Mutating a minibinder against L-2-amino-thiazoline-4-carboxylic acid hydrolase

The target is bacterial L-2-amino-thiazoline-4-carboxylic acid hydrolase.

Target sequence: MKEQIVIENIENVVNEVASTNRSQVEHRATWMALFFDEMKNAGIDPEPIMRKAVYRCGEIHGAKIRENCADPSDVREFEKTFLNKCGQDTFHMDNIEAKQDCLHISFNYCALLSAWKKLGMDDATCALLCDIAMDGDRGIAKAMGLTLDLSDTLAKGCKTCELNFHK

Starting binder sequence: HKAEKAAKRARREKLAKKVRKLIKNASPDAKDNLEQLIEQAVAGEGFMPGDPNGLPPDLIMQTLNKVLTKYKVEHPDEIIALFEQMNQ

Predicted starting complex, target first:
Amino acid sequence: MKEQIVIENIENVVNEVASTNRSQVEHRATWMALFFDEMKNAGIDPEPIMRKAVYRCGEIHGAKIRENCADPSDVREFEKTFLNKCGQDTFHMDNIEAKQDCLHISFNYCALLSAWKKLGMDDATCALLCDIAMDGDRGIAKAMGLTLDLSDTLAKGCKTCELNFHK
Amino acid sequence: HKAEKAAKRARREKLAKKVRKLIKNASPDAKDNLEQLIEQAVAGEGFMPGDPNGLPPDLIMQTLNKVLTKYKVEHPDEIIALFEQMNQ
Repeated sequence: MKEQIVIENIENVVNEVASTNRSQVEHRATWMALFFDEMKNAGIDPEPIMRKAVYRCGEIHGAKIRENCADPSDVREFEKTFLNKCGQDTFHMDNIEAKQDCLHISFNYCALLSAWKKLGMDDATCALLCDIAMDGDRGIAKAMGLTLDLSDTLAKGCKTCELNFHK
Repeated sequence: HKAEKAAKRARREKLAKKVRKLIKNASPDAKDNLEQLIEQAVAGEGFMPGDPNGLPPDLIMQTLNKVLTKYKVEHPDEIIALFEQMNQ
């Protein structure tokens, strides 16, 4: 019998700032999913277009992050600029380990996934949209001169998303 | 231009210190939310629209009002005025 993956994307960090930010993340995630669906309905393959757009967005954000780093070659500076309490609470980030040449982050909650499940997207679509969304983080990595490796994701039924930025 | 950005941030940090004094006796949950809002306001124009790590100024002010009301934080009008100055 084929096992049905149960995605437990439970919001464990609750405060007014994180809740407000999650609503904003859910809003843009909803647009992302609806653009995906409408492109498919129009006979257009959404994936290459969306990956380019999301990656470009990441490069723009990464350029801002880089501008605000005192030393952009030190990944500990990237960690301080890229992550703040709001973002950490929004995605319930932990296991944050920063060195001069790498940064590891565990994400325990994904507000984008929450929005897609509310729209009734199936598991395969959620996994694809999640990976497309990670092109934003890949674009940030590019702007910082880093590579991003993703070992686990919540959209694929893992307990966490595991992000590894490295030189 | 570089000196102008540094002066604006220094002004925001001074305003943030005043807010921190006013909230010294607030509950731990109130202080946690208010400190996050201070971080957002001091950063100023550092966040792009849609940045998952930041709130735009209008949402900072809306969330501030919710927090001040929910936790019955003392000196709410003074704190709001200081945040408005940080947004200038």

All structures and binding effects here are computed, and none is measured.

Step 1. Carrying L37Y, the modelled complex appears far less stable than with the starting design, which remains the running best. L37, in the binder's second helix, rests against target V17, a match of two nonpolar side chains. With tyrosine, the binder cannot be placed reliably on the target, so the new contacts are unknown. The larger, hydroxyl-tipped ring may not fit where leucine does.

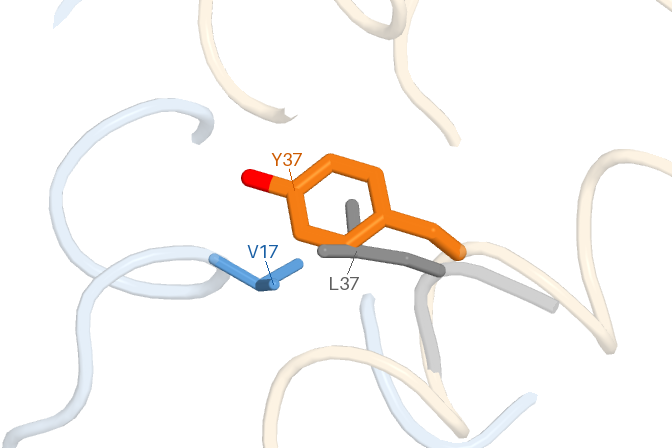
L37Y beside target V17, with the old side chain in gray, the new one in orange and the target in blue. Here and below, any dashes link polar atoms that lie close in one sampled model; some don't hold up in repeat predictions, and the text doesn't count them.

Step 2. The mutation is F47N, and predicted binding is about unchanged relative to the running best. F47, in the loop between the binder's second and third helices, only grazes target N84, and asparagine makes no lasting contact. The ring seems to contribute little in this design. The mutation is not kept.

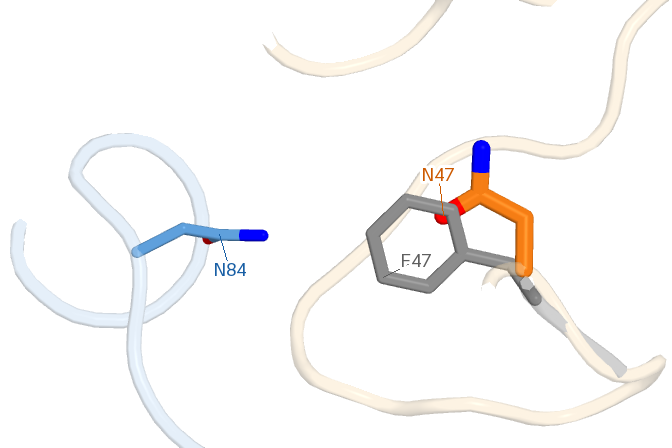
F47N with target N84.

Step 3. For this binder, L37W is predicted to hinder binding severely. Where leucine packs against target V17, tryptophan leaves the binding arrangement uncertain. Both aromatic replacements fare badly, which suggests that this spot has room for a compact aliphatic group but not a broad ring. L37 stays.

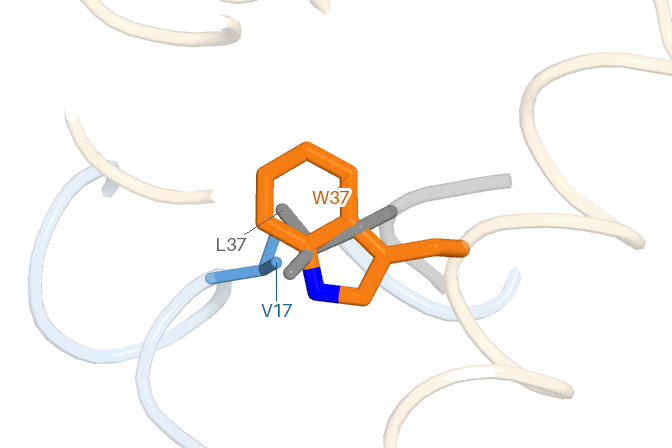
L37W with target V17.

Step 4. The N33F variant is set against the running best, and its computed binding is inferior. N33, in the binder's second helix, lies against target E16 and hydrogen-bonds to the backbone of E16 and V17. The variant gives no dependable model of the complex, but a phenylalanine side chain cannot form those bonds, a likely reason for the decline. N33 stays.

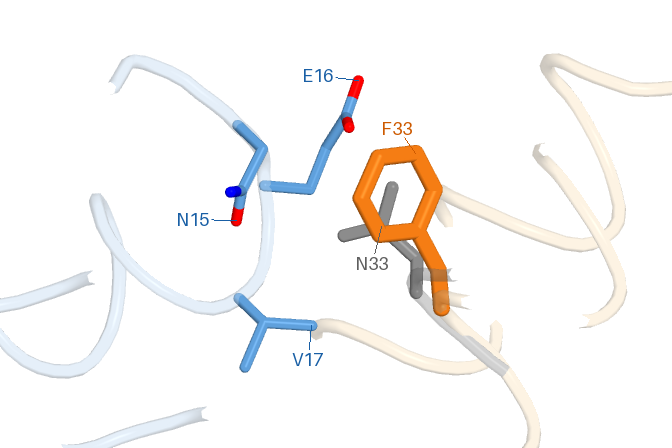
N33F with target N15, E16 and V17.

Step 5. If the binder acquires Q40Y, the complex is expected to be less stable. Q40, also in the second helix, only brushes target N84 and C86, and with tyrosine the binder has no well-defined placement. Such light contacts do not explain the loss, though the ring may need more room than is available. Q40 stays.

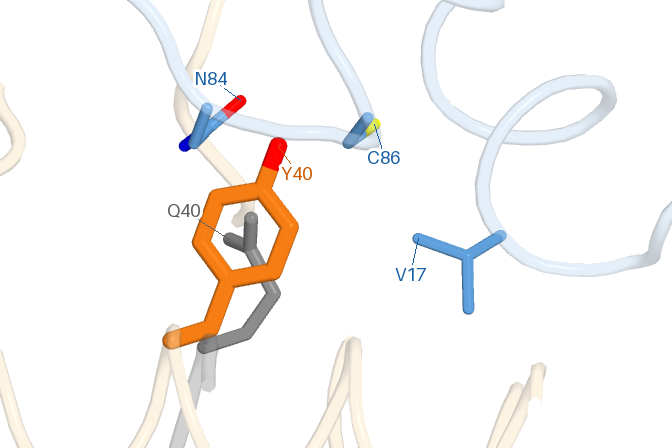
Q40Y with target V17, N84 and C86.

Step 6. In the N53H variant, the binder's predicted hold on the target is about the same. Binder loop residue N53 hydrogen-bonds to the backbone of target F82, packs against G87 and uses its own backbone to bond to N84. Histidine keeps the N84 bond and trades the other contacts for packing against F82. Either the trade is even or the backbone bond matters most. The mutation is not kept.

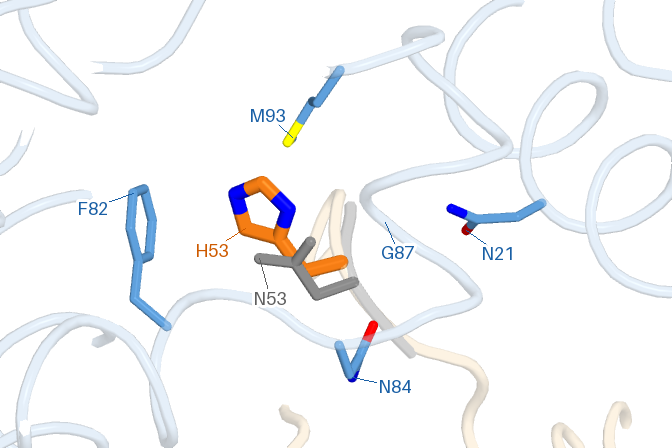
N53H with target N21, F82, N84, G87 and M93.

Step 7. Carrying L55M, the modelled complex appears about as stable as the running best. L55, in the binder's loop, sits against target T20 and N21. Methionine meets target C86 instead, and binder T63 loses its packing against target E16. Another sizeable nonpolar side chain seems acceptable here, even with different partners, but brings no gain. L55 stays.

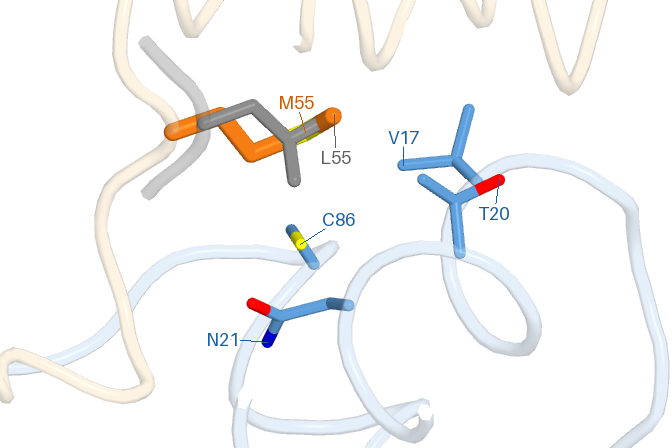
L55M with target V17, T20, N21 and C86.

Step 8. The mutation is P49Y, and predicted binding is improved relative to the running best. In the binder's loop, proline hardly reaches target H61, and tyrosine hardly reaches target K64. The larger changes lie nearby. Binder E45 gains a salt bridge with target K64, binder D51 a hydrogen bond to target N84, and binder P52 packing against target H61. Meanwhile binder M48 leaves H61, and the backbones of binder G50 and P52 lose their bonds to target R28 and N21, respectively. Removing proline's backbone constraint may let the loop settle more favorably. P49Y joins the running best.

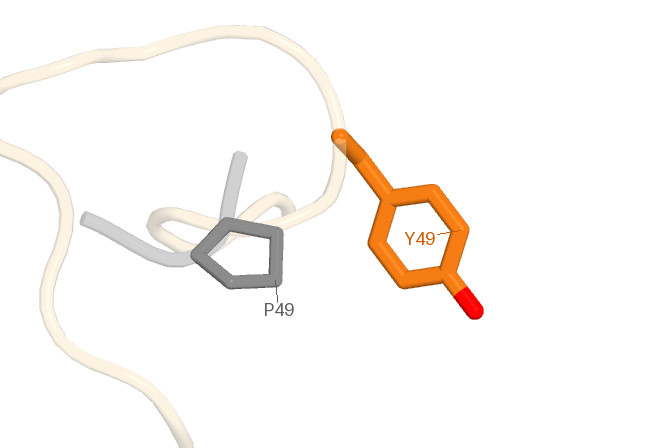
P49Y, with the old binder laid onto the new pose and no target residue close enough to draw.

Step 9. For this binder, N53G is predicted to help binding. In the rearranged loop, N53 hydrogen-bonds to target N21 and lies against G87. Glycine gives these up and bonds to target N84 through its backbone. Binder F47 now packs against target T81 and N84, and binder M48 returns to target H61, while binder D51 and P52 lose the contacts gained in step 8. Binder K5 also ceases to sit near target K64, which may ease repulsion between the positive charges. Glycine's small size and backbone freedom plausibly help the loop seat itself. The running best now carries P49Y and N53G.

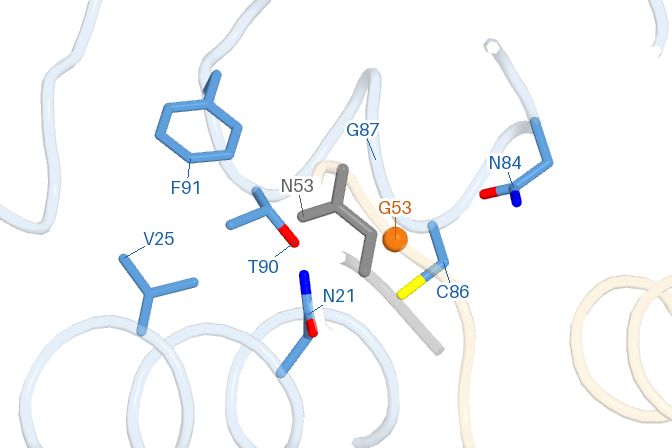
N53G with surrounding target residues, including N21, N84 and G87.

Step 10. Set against the running best, the Q40H variant shows inferior computed binding. Binder Q40 now hydrogen-bonds to target N84, whereas histidine lies against C86. Binder Y49 gains a hydrogen bond to target Q24, but the backbone bond from binder G50 to target R28, present again in the running best, is lost. With both tyrosine and histidine unfavorable, a flexible amide seems to suit this position better than a ring. Q40 stays.

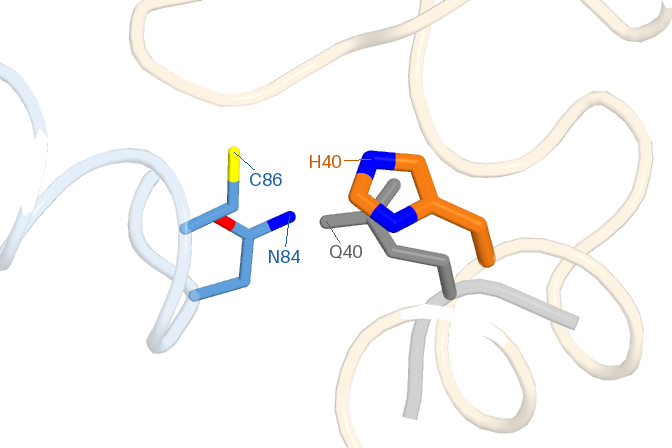
Q40H with target N84 and C86.

Step 11. If the binder acquires K70Y, the complex is expected to be much less stable. K70, in the binder's third helix, lies along target E16 and forms a salt bridge with it. Tyrosine is uncharged and contacts target V13 instead. That packing, and a new hydrogen bond from binder N33 to the backbone of target V14, apparently fall well short of replacing the charge pair. K70 stays.

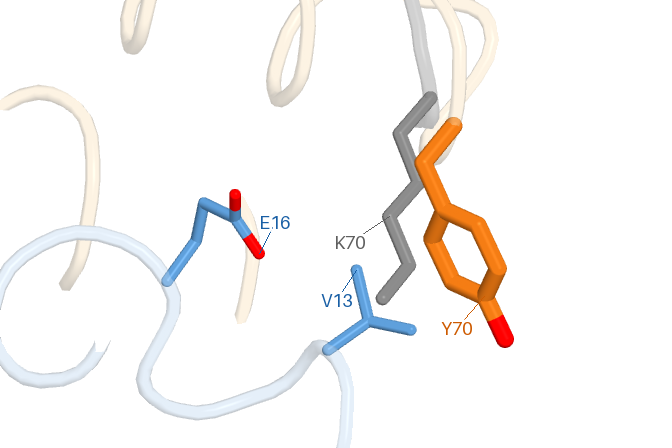
K70Y with target V13 and E16.

Step 12. In the V67N variant, the binder's predicted hold is far weaker. V67, in the third helix, packs against target E16, and so does asparagine. Elsewhere, hydrogen bonds disappear between binder K5 and target N68, and between binder N33 and the backbone of target V17. The local contact does not explain so large a drop. A polar amide may be costly to bury here, or may shift how the helix sits. V67 stays.

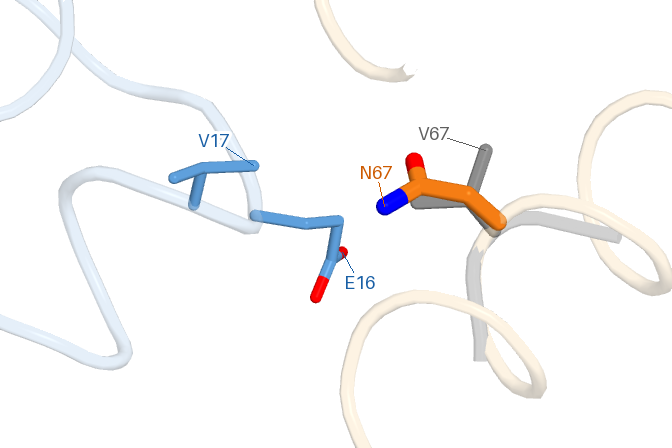
V67N with target E16 and V17.

Step 13. Carrying Q36Y, the modelled complex appears less stable than the running best. Q36, in the binder's second helix, touches target V17 and K85 and hydrogen-bonds to D89. Tyrosine retains all of this and adds packing against target N15, C86 and D89. However, binder N33 loses both its packing and its hydrogen bond with target V17, and binder F47 leaves target T81. The rigid ring may win its contacts at the expense of others. Q36 stays.

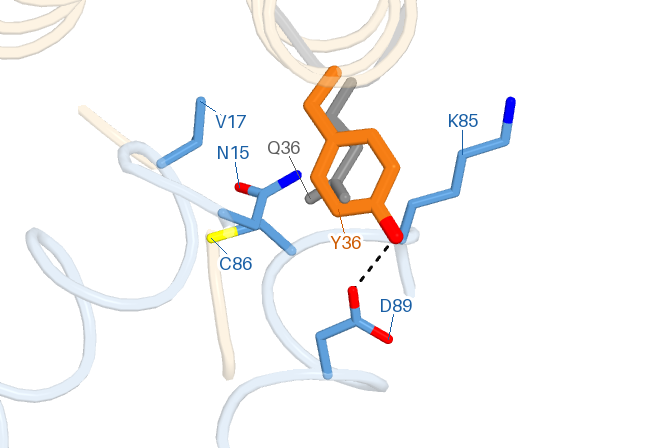
Q36Y with target N15, V17, K85, C86 and D89.

Step 14. The mutation is K70H, and predicted binding is weakened relative to the running best. Histidine, shorter than lysine and mostly neutral, only skims target E16 and forms no salt bridge. As with tyrosine, the result points to a need for a positive charge with enough reach to meet that glutamate. K70 stays.

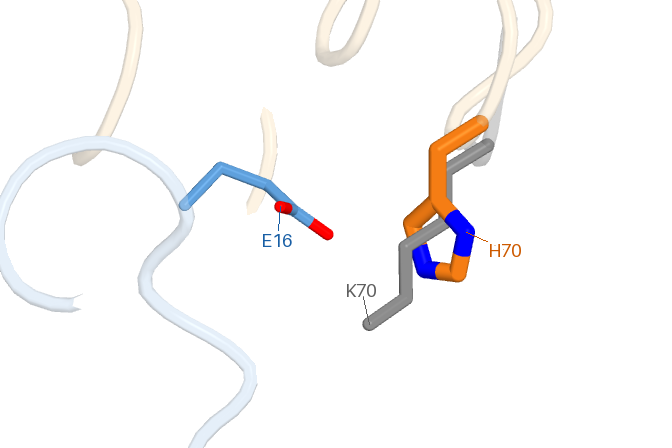
K70H with target E16.

Step 15. For this binder, V67H is predicted to hinder binding greatly. Valine rests against target E16, while the histidine variant yields no trustworthy arrangement to inspect. Asparagine and histidine are both more polar than valine and lack its branching next to the backbone, so either polarity or shape could be responsible. V67 stays.

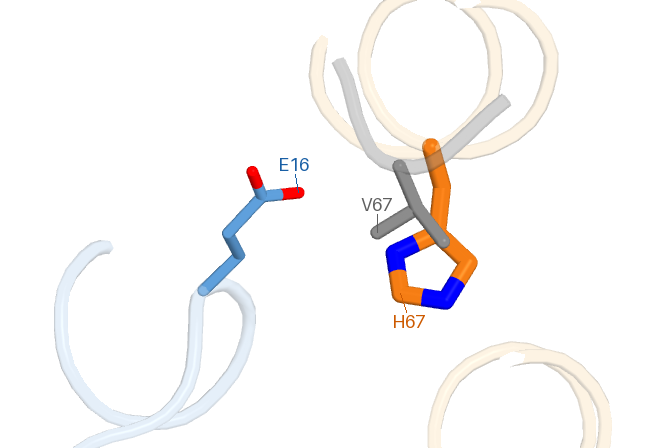
V67H with target E16.

Step 16. The L55S variant is set against the running best, and its computed binding is far inferior. Binder L55 packs against target N21 in this design, and with serine the binder's position becomes uncertain. Since methionine is tolerated in step 7, on the starting loop, the likely requirement is nonpolar bulk, which a small polar serine cannot supply. L55 stays.

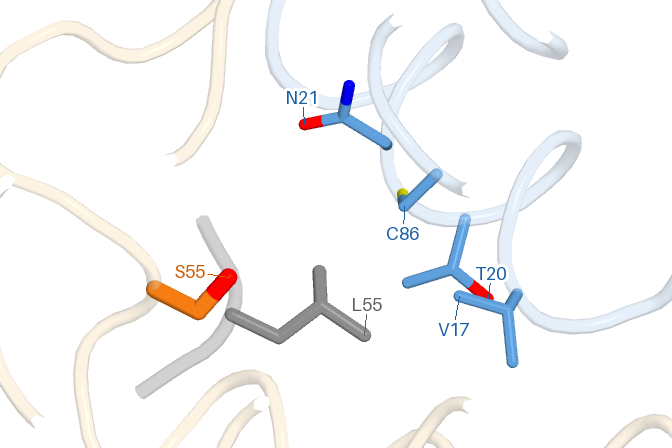
L55S with target V17, T20, N21 and C86.

Step 17. If the binder acquires Q36M, the complex is expected to be more stable. Methionine gives up glutamine's hydrogen bond to target D89, keeps the packing against V17 and K85, and extends it to N15, C86 and D89. These are the same target residues that tyrosine reaches, but here no contacts are lost elsewhere. A slender, flexible side chain seems able to fill the space without disturbing binder N33. Q36M joins the running best.

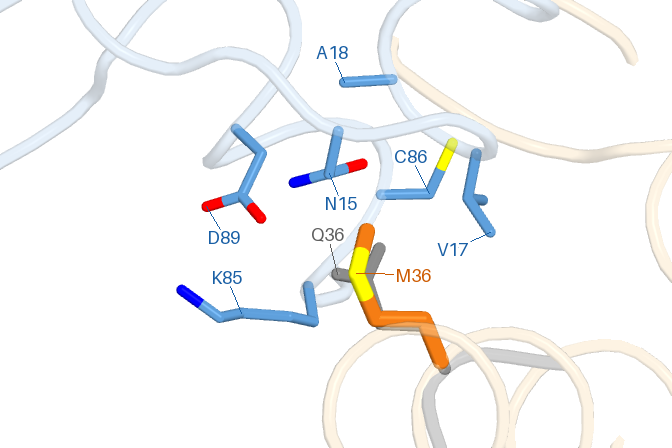
Q36M with target N15, V17, A18, K85, C86 and D89.

The overall best design carries Q36M, P49Y and N53G. Its predicted binding is far better than that of the starting binder, and its interface is modelled with confidence.

Final binder sequence: HKAEKAAKRARREKLAKKVRKLIKNASPDAKDNLEMLIEQAVAGEGFMYGDPGGLPPDLIMQTLNKVLTKYKVEHPDEIIALFEQMNQ

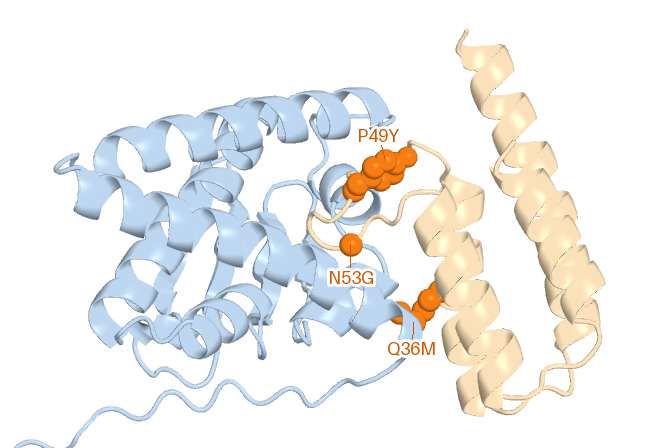
The whole final complex, with the target in pale blue, the binder in pale orange and the side chains that differ from the start as orange spheres.

The predictions favor a binder whose second and third helices close around target E16, V17 and T20. At target E16, they favor a long, positive side chain at binder position 70 and a small nonpolar one at 67. At target V17, they favor leucine at binder position 37 and an amide at 33 that can bond to the target backbone. Flexible methionine at 36 spans from target V17 to K85 and D89, and glutamine at 40 supplies a hydrogen bond to target N84. Binder L59 and T63 also contact target T20, although no mutation tests them.

In the binder's loop, the predictions favor tyrosine over proline at 49 and glycine at 53, probably for the loop shape they allow, along with a sizeable nonpolar side chain at 55. In the final model, binder G53 bonds through its backbone to target N84, and binder P52 nestles among target F82, G87, F91 and M93. The predictions disfavor aromatic rings at binder positions 33, 36, 37 and 40, polar replacements at 55 and 67, and loss of the charge at 70. Broader packing by one side chain appears worthwhile when the rest of the interface keeps its contacts.